# An antibody Fv against a DeoR family transcriptional regulator

How can antibody loops hold a surface where flexible polar side chains lie among prolines, leucines and aromatic rings? Polar groups need partners to replace the water they lose, while nonpolar ones need a close fit. This site on a DeoR family transcriptional regulator poses both problems. All structures and binding outcomes here are computed predictions, not measurements.

Target, possibly a single domain: MSARDRQQAIRRLFAQQPGPLRTGQVWQYCRAHGLAPCRATVRRDLEKLTARGVLRPEGPENARVYWLRFGGDR

Starting Fv: VH: EVQLVESGGGLVQPGRSLTLSCGASGFTFSDSNMHWVRQAPGKGLEWVSGIRYDGSAIGYADSVKGRFIISRDNAKNSLYLHMRSLTAEDTALYYCAKYTITLDEGFTYDSYWGQGTLVTVSS VL: QSVLTQPPSVSAAPGQKVAISCSGSTSKLRNQYVSWYQQFPGTAPKLLLYDNKFRASGIPDRFSGSKSGTSATLGITGLQTGDEAVYFCSTLDLSKDKWLFGGGTKLTVL

Computed backbone of the complex, before any changes:
């Protein structure tokens, strides 16, 4: 499964459940679909999606949650 | 327990307006995307409109765009559908609906629907 | 017009199995996840399957789903008279910001 396919699946998750979601919760979704080997892969994806304006983060690093940003599911 | 209760349906003449309401309880309404889905008598399901949890994004089916306005009031846990220029094609049972993805140990998905409120557009 | 095409009806005897198809225009369904809903007369739809193959809470494993390319399939084995209902496929079209439903398939158990 490519990183593109995984990140698109994460976008689809947020289109249906816009937040708040922790890295561990997104990891549970990815693990159930066989999309990622570990939590760290998902954390990097969430950081990339945040940098691209798809998601907005909220809270300190140890309690960070993510929300779908306006139009971010497109 | 999640509850969605629609109201405001009734018999109206073509060309008139009507506002539907959906009262929500049993979950954090301000965290949920919400939708209206309708079903004409004896017909299939048709998504009408959806609104993001914070009101920042709205979608409409082509059949209602320009005539219907979805809105929400998170302080009142309420979802609305303002319908203008009604025609017989708008006759349907209107559902307030959402879906929830729970991500704890594993992954589950559920949908929640109200009982529906009937709108009949007839001369 | 519905983007998702389902047969209008299917039937089989109790204890048998059926498959209900859902096909879309090629580009849209290929990269979309499909959900399935069950609706009994006079009631709201109930989620059966989501993300092509996962069962909703309380749904027995005789309900199954798969997706290949532009086609999705709901399979029901060990048919019971209580399975008689209308079944809808559904997808979220992210490109158009729409929640799409198929036309529905009426299952008759004879």
């Amino acid at each position: 499964m490519s990183a593109r396919d995984r990140q698109q699946a994460i976008r689809r998750l947020f289109a249906q459940q816009p937040g708040p979601l922790r890295t561990g919760q997104v990891w549970q979704y990815c693990r159930a679909h066989g999309l990622a080997p570990c939590r760290a892969t998902v954390r990097r994806d969430l950081e990339k999606l945040t940098a691209r304006g798809v998601l907005r983060p909220e809270g300190p690093e140890n309690a960070r949650v993510y929300w779908l940003r306006f139009g971010g599911d497109r | 327990e999640v509850q969605l209760v629609e109201s405001g349906g009734g018999l109206v003449q073509p060309g008139r307006s009507l506002t539907l309401s959906c009262g929500a309880s049993g979950f954090t309404f301000s965290d949920s995307n919400m939708h209206w889905v309708r079903q004409a008598p004896g017909k299939g399901l048709e998504w009408v409109s959806g609104i993001r949890y914070d009101g920042s994004a709205i979608g409409y089916a082509d059949s209602v765009k320009g005539r219907f306005i979805i809105s929400r009031d998170n302080a009142k846990n309420s979802l609305y559908l303002h319908m203008r220029s009604l025609t017989a094609e708008d006759t349907a049972l209107y559902y307030c609906a959402k879906y929830t993805i729970t991500l704890d140990e594993g992954f589950t998905y559920d949908s929640y629907w109200g009982q529906g409120t009937l709108v009949t557009v007839s001369s | 017009q519905s983007v998702l095409t389902q047969p209008p009806s299917v039937s089989a005897a109790p204890g048998q199995k059926v498959a209900i198809s859902c096909s879309g225009s090629t580009s849209k369904l290929r990269n979309q996840y499909v959900s399935w809903y069950q609706q009994f007369p006079g009631t709201a739809p109930k989620l059966l399957l989501y993300d092509n193959k996962f069962r909703a809470s309380g749904i027995p494993d005789r309900f199954s789903g798969s997706k290949s390319g532009t086609s999705a399939t709901l399979g029901i084995t060990g048919l019971q008279t209580g399975d008689e209902a209308v079944y809808f496929c559904s997808t979220l079209d992210l490109s158009k910001d729409k929640w799409l439903f198929g036309g529905g398939t009426k299952l008759t158990v004879l």

Numbering runs sequentially along each chain, without an antibody scheme. Binder residues are marked heavy or light, and the others belong to the target. Each variant is compared with the parent, the best design so far.

## The light chain and outer heavy loops

Q: Light p.Tyr33Asp with light p.Trp99Thr: keep or toss?

A: Toss; predicted binding worsens greatly. Light Tyr33 lies against Arg12 and His33, whereas light Trp99 has no lasting target contact. The variant cannot be placed reliably. Aspartate may be too short to replace the ring, or losing tryptophan may unsettle the Fv itself.

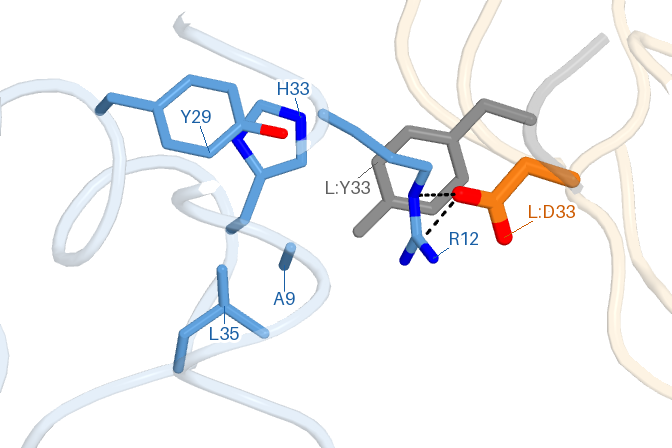
Light p.Tyr33Asp near Arg12, Tyr29 and His33, with the old side chain gray, the new one orange and target residues blue. Dashes in these pictures mark polar contacts in a single prediction; some don't hold up in repeat predictions, and the text doesn't count them.

Q: Are heavy p.Asp31Tyr and heavy p.Leu103Arg good or bad news for binding?

A: Bad news; predicted binding suffers. Heavy Tyr31 settles against Pro20 and Trp67, which aspartate only grazed. But heavy Arg103 merely brushes Gln25, where leucine met both Leu21 and Gln25, and heavy Phe107 loses Ala32 and His33. A charge may suit this partly nonpolar spot poorly, though neither replacement is isolated.

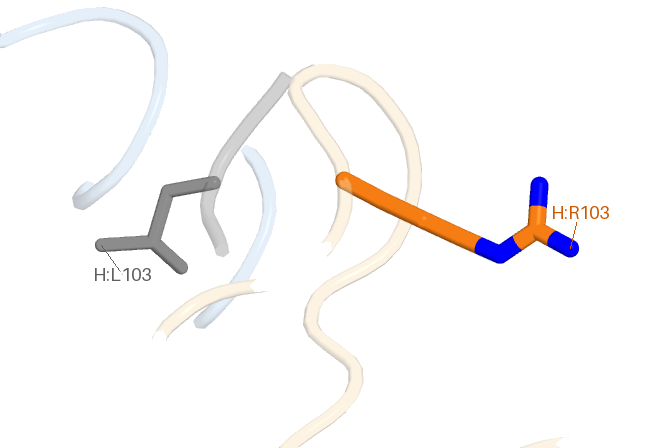
Heavy p.Leu103Arg, with the old binder laid onto the new pose and no target residue near enough to draw.

Q: Is binding diminished or enhanced by heavy p.Ala57Trp with light p.Phe54Thr?

A: It is predicted to be diminished. In the parent, heavy Ala57 grazes Phe70 and light Phe54 rests on His33. The variant's placement is uncertain, so crowding by tryptophan and loss of the phenyl ring both remain possible causes.

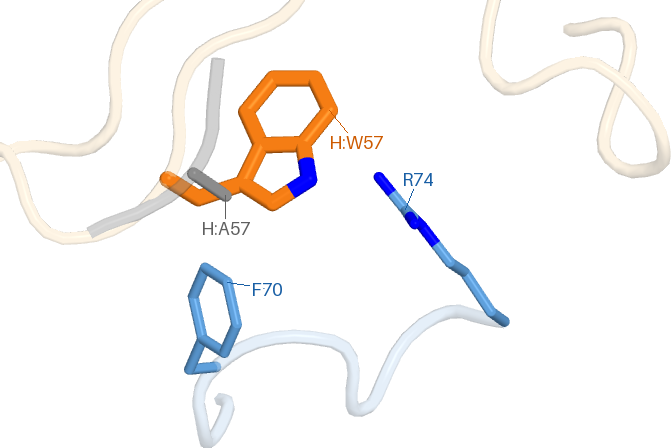
Heavy p.Ala57Trp near Phe70 and Arg74, with the variant laid onto the parent's pose.

Q: Do heavy p.Gly106Ser and light p.Phe54Trp tighten or loosen the modelled complex?

A: They loosen it greatly. Heavy Gly106 skims Gln28, and no dependable arrangement emerges after the change. Serine may restrict a turn that needs glycine, or tryptophan may be too large beside His33.

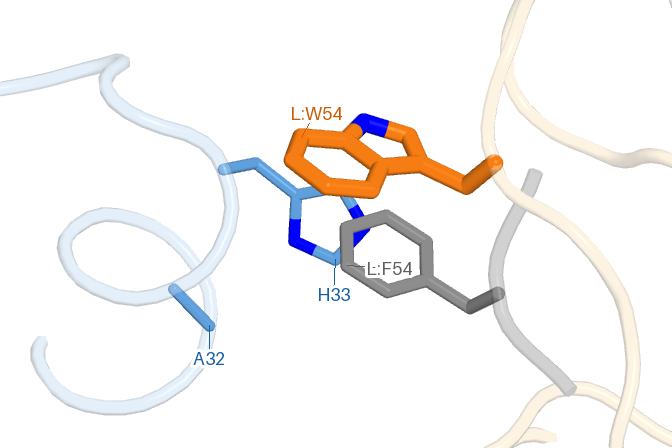
Light p.Phe54Trp beside Ala32 and His33.

Q: Do light p.Asn31Tyr and light p.Phe54Val push affinity up or down?

A: Far down, by prediction. The parent has a backbone hydrogen bond between light Asn31 and Arg12, and a phenyl ring against His33. Valine has less reach than that ring, and tyrosine might displace its loop, but the model offers no trustworthy geometry to decide between these explanations.

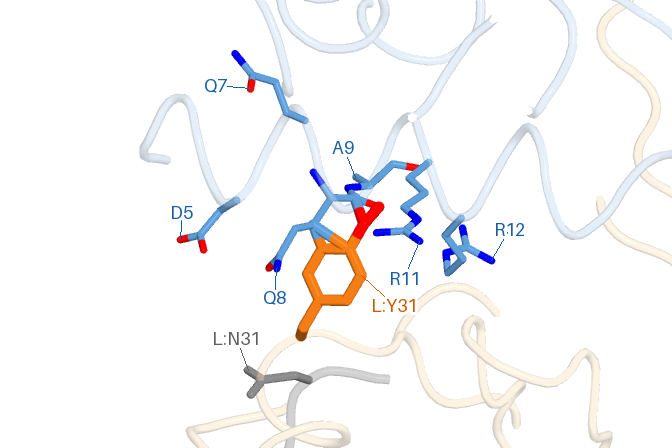
Light p.Asn31Tyr near Gln8, Arg11 and Arg12.

Q: Light p.Leu92Phe: keep or toss?

A: Either; predicted binding is about the same, and the parent stays. Light Leu92 touches Gln16, while phenylalanine finds no steady partner. Elsewhere, heavy Asp31 gains contact with Trp67. The leucine contact seems dispensable or easily offset.

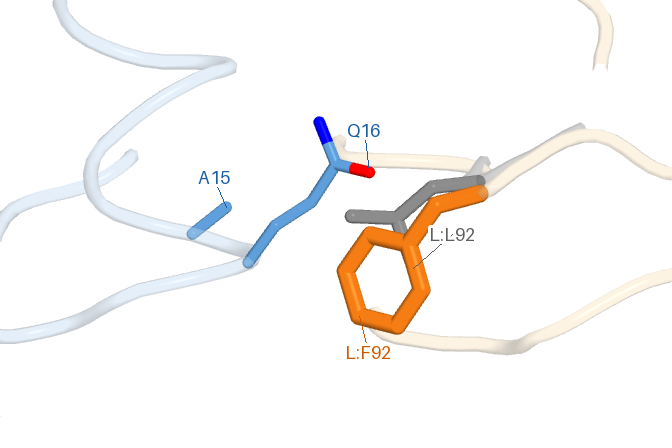
Light p.Leu92Phe near Ala15 and Gln16.

## Heavy CDR3

Q: Is heavy p.Phe107Leu good or bad news?

A: Very bad news for predicted binding. Heavy Phe107 spans Tyr29, Ala32 and His33 on a target helix, and the leucine variant finds no convincing fit. Both side chains are hydrophobic, so the ring's broad, flat face probably matters.

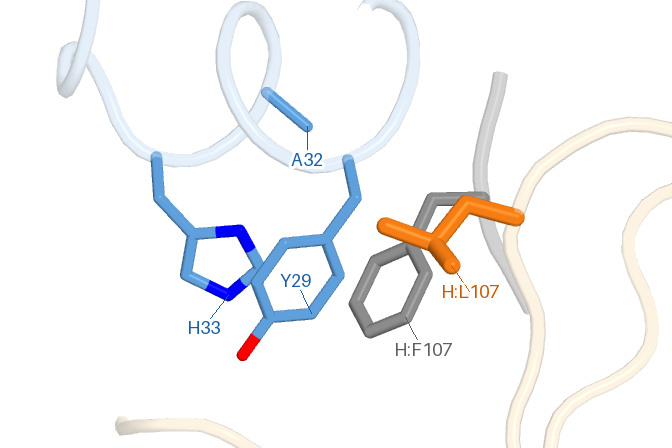
Heavy p.Phe107Leu facing Tyr29, Ala32 and His33.

Q: Is binding diminished or enhanced in the heavy p.Leu103Tyr variant?

A: Greatly diminished, the model predicts. Leucine fits against Leu21 and Gln25, while tyrosine leaves the complex poorly defined. Together with the arginine variant, this suggests a space suited to a compact nonpolar side chain.

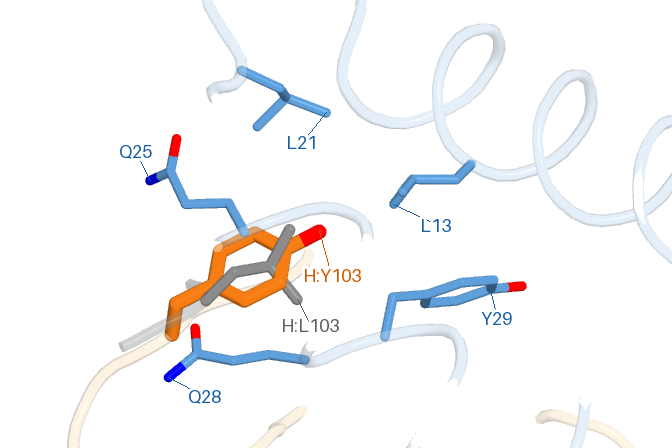
Heavy p.Leu103Tyr among Leu21, Gln25 and Tyr29.

Q: Does heavy p.Ile101Pro tighten or loosen the modelled complex?

A: It loosens it sharply. Heavy Ile101 lies along Gln16 and Gln17, and the variant has no reliable placement. Proline removes the backbone NH and restricts rotation, which may distort the loop.

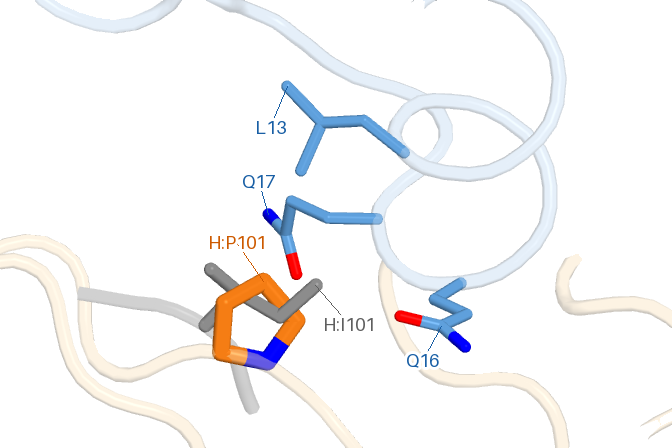
Heavy p.Ile101Pro near Leu13, Gln16 and Gln17.

Q: Which way does heavy p.Asp104Pro push affinity?

A: Steeply down, in the prediction. Heavy Asp104 only brushes Gln28, so lost contact hardly explains why the model cannot settle on a complex. A disturbed loop shape is more plausible.

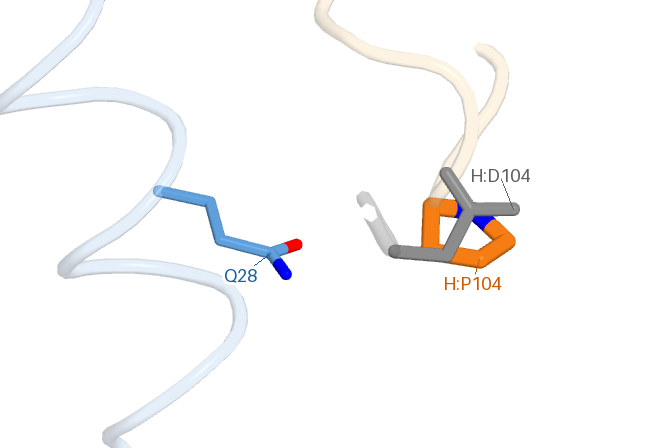
Heavy p.Asp104Pro near Gln28.

## Around the target's helices

Q: Light p.Phe54Glu with light p.Leu94Val: keep or toss?

A: Toss; computed binding worsens greatly. Light Phe54 covers His33 and light Leu94 leans on Arg12. Both replacements reduce nonpolar surface, and the resulting pose is doubtful. Every variant lacking light Phe54 fares worse, but each also carries a second replacement.

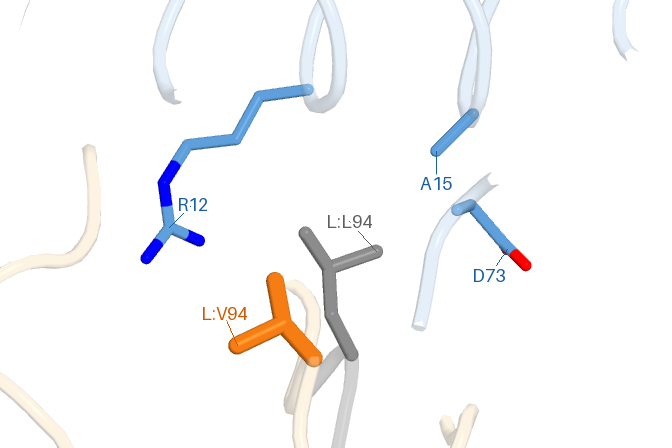
Light p.Leu94Val near Arg12, Ala15 and Asp73, with the variant laid onto the parent's pose.

Q: Are heavy p.Tyr53Met and heavy p.Ile101Tyr good or bad news?

A: Good news; predicted binding rises, and this variant becomes the parent. Heavy Met53 keeps the contacts with Pro18 and Trp67. Heavy Tyr101 still meets Gln16, reaches Leu13 and Tyr29, and makes a backbone hydrogen bond with Gln17. Heavy Asp104 gains a hydrogen bond to Gln25, while heavy Tyr109 loses its hold on Gln16. The ring may fill space that isoleucine leaves empty, though the gain belongs to the pair.

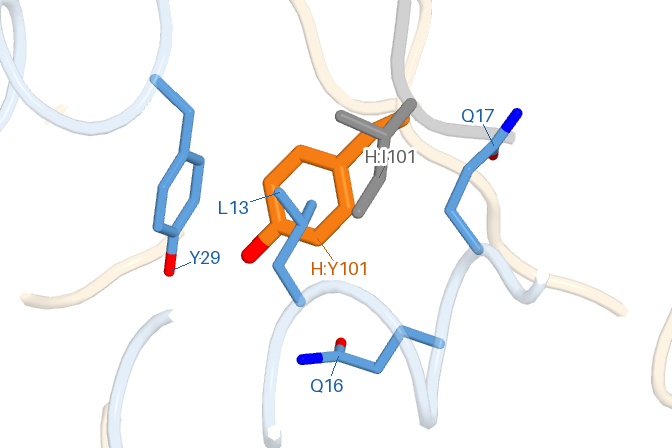
Heavy p.Ile101Tyr among Leu13, Gln16, Gln17 and Tyr29.

Q: Is binding diminished or enhanced by heavy p.Tyr101His with heavy p.Leu103Tyr?

A: It is predicted to be greatly diminished. In this parent, both positions touch Leu13, and heavy Leu103 also has a backbone hydrogen bond with Gln25. The variant yields no credible geometry. Histidine is smaller and more polar, but heavy Tyr103 is already damaging alone in the earlier parent and could account for the loss.

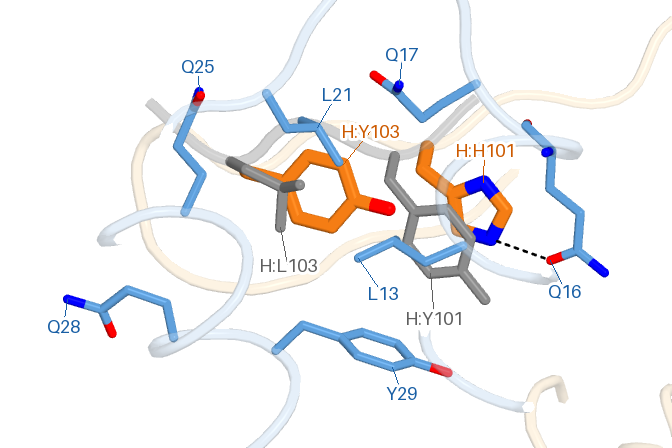
Heavy p.Leu103Tyr and heavy p.Tyr101His near Leu13, Gln17, Gln25 and Tyr29.

## Facing the target's loops

Q: Does heavy p.Arg52Asn tighten or loosen the modelled complex?

A: It loosens it greatly. Heavy Arg52, in CDR2, forms a salt bridge with Asp73 despite the nearby positive charge of Arg74. Asparagine is short and neutral, and the binder's position becomes uncertain. The bridge apparently outweighs the repulsion.

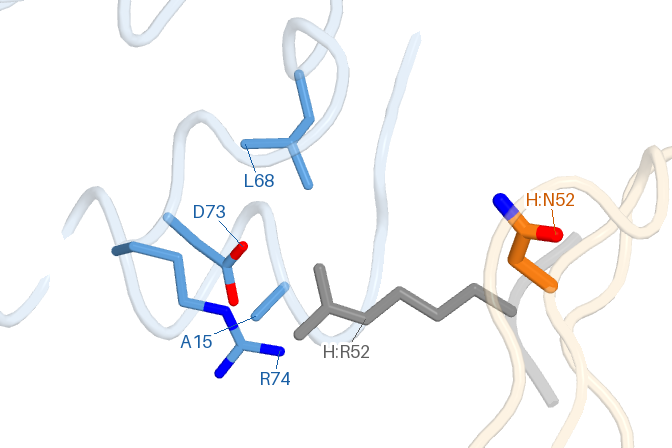
Heavy p.Arg52Asn near Leu68, Asp73 and Arg74, with the variant laid onto the parent's pose.

Q: Do heavy p.Asn33Ala and heavy p.Tyr101Phe push affinity up or down?

A: Far down, as computed. Heavy Asn33 hydrogen-bonds to the backbone of Ala15, which alanine's methyl group cannot do. Phenylalanine keeps the ring that meets Leu13 and Tyr29 but drops the hydroxyl. With no well-defined complex, either loss could be responsible.

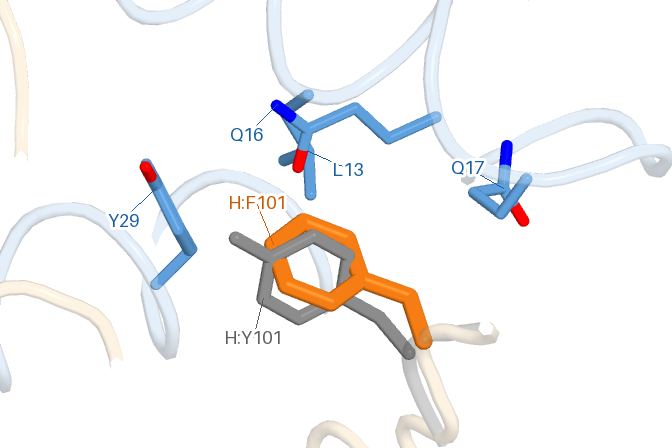
Heavy p.Tyr101Phe near Leu13, Gln16, Gln17 and Tyr29.

Q: Heavy p.Asp31Asn with heavy p.Ser111Ala: keep or toss?

A: Keep; predicted binding improves greatly, giving a new parent. Heavy Asp31 grazes Pro18, and asparagine instead grazes Gly19, Pro20 and Trp67. Heavy position 111 has no stable target contact either way.

Elsewhere, heavy Asn33 adds a hydrogen bond to the Gln16 backbone, and light Ser95 gains a backbone hydrogen bond with Arg74. Heavy Leu103 trades Leu21 for Tyr29, and heavy Tyr101 stops touching Gln16. The replacements' own contacts do not explain so large a gain, which may come from a shift in how the loops sit.

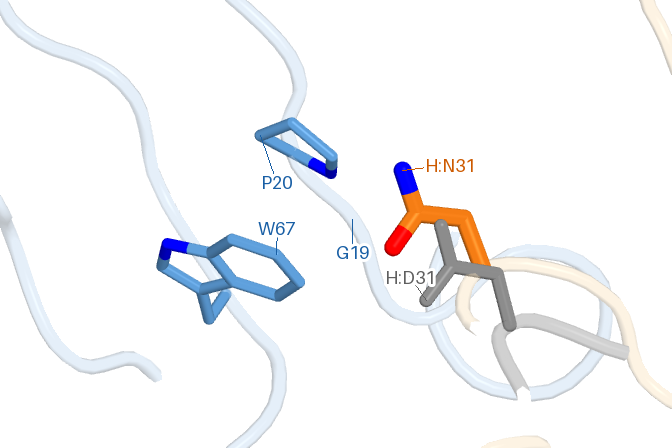
Heavy p.Asp31Asn near Gly19, Pro20 and Trp67.

Q: Is heavy p.Met53Asn good or bad news?

A: Good news; predicted binding rises, and the replacement is kept. Asparagine retains Pro18 but gives up Trp67, and the light Ser95 bond disappears. In exchange, heavy Arg52 meets Leu68, heavy Asp54 meets Phe70, and heavy Asp104 forms a salt bridge with Arg22. A smaller side chain may let neighbouring residues approach more closely.

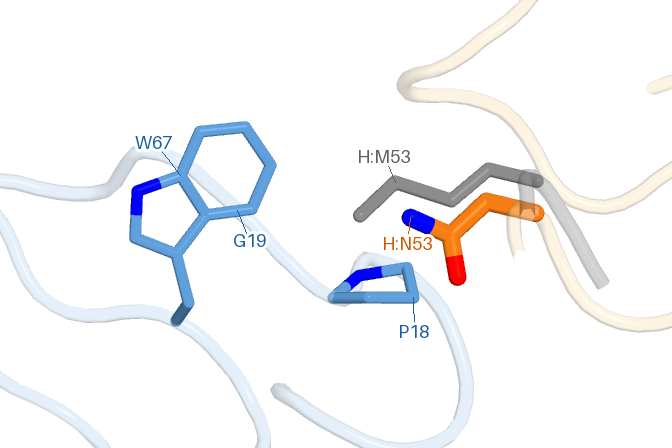
Heavy p.Met53Asn near Pro18, Gly19 and Trp67.

## What this target wants

This last variant is the best overall, with a confidently modelled interface and far better predicted binding than the start. It carries heavy p.Asp31Asn, p.Tyr53Asn, p.Ile101Tyr and p.Ser111Ala, with the light chain unchanged.

Final Fv: VH: EVQLVESGGGLVQPGRSLTLSCGASGFTFSNSNMHWVRQAPGKGLEWVSGIRNDGSAIGYADSVKGRFIISRDNAKNSLYLHMRSLTAEDTALYYCAKYTYTLDEGFTYDAYWGQGTLVTVSS VL: QSVLTQPPSVSAAPGQKVAISCSGSTSKLRNQYVSWYQQFPGTAPKLLLYDNKFRASGIPDRFSGSKSGTSATLGITGLQTGDEAVYFCSTLDLSKDKWLFGGGTKLTVL

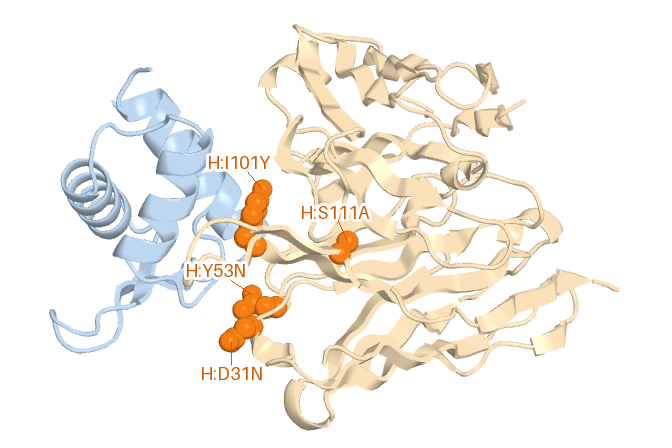
The final complex, with the target pale blue, the binder pale orange and side chains that differ from the start as orange spheres.

The predictions favor a heavy CDR3 that covers the target's helices, with phenylalanine at 107 against Tyr29, Ala32 and His33, and compact leucine at 103 against Gln25 and Tyr29. Heavy Asp104 pairs with Arg22, and heavy Arg52 with Asp73. Beside Pro18, small neutral asparagine is preferred at heavy 53.

Evidence from paired replacements also favors heavy Tyr101 against Leu13 and Tyr29, heavy Asn31 beside Trp67, and heavy Asn33 bonding to the target backbone. It likewise supports keeping light Tyr33 and Phe54 around His33, and light Leu94 against Arg12.

The predictions argue against proline at heavy 101 or 104, tyrosine and probably arginine at heavy 103, removing the ring at heavy 107, and giving up the long, positive side chain at heavy 52.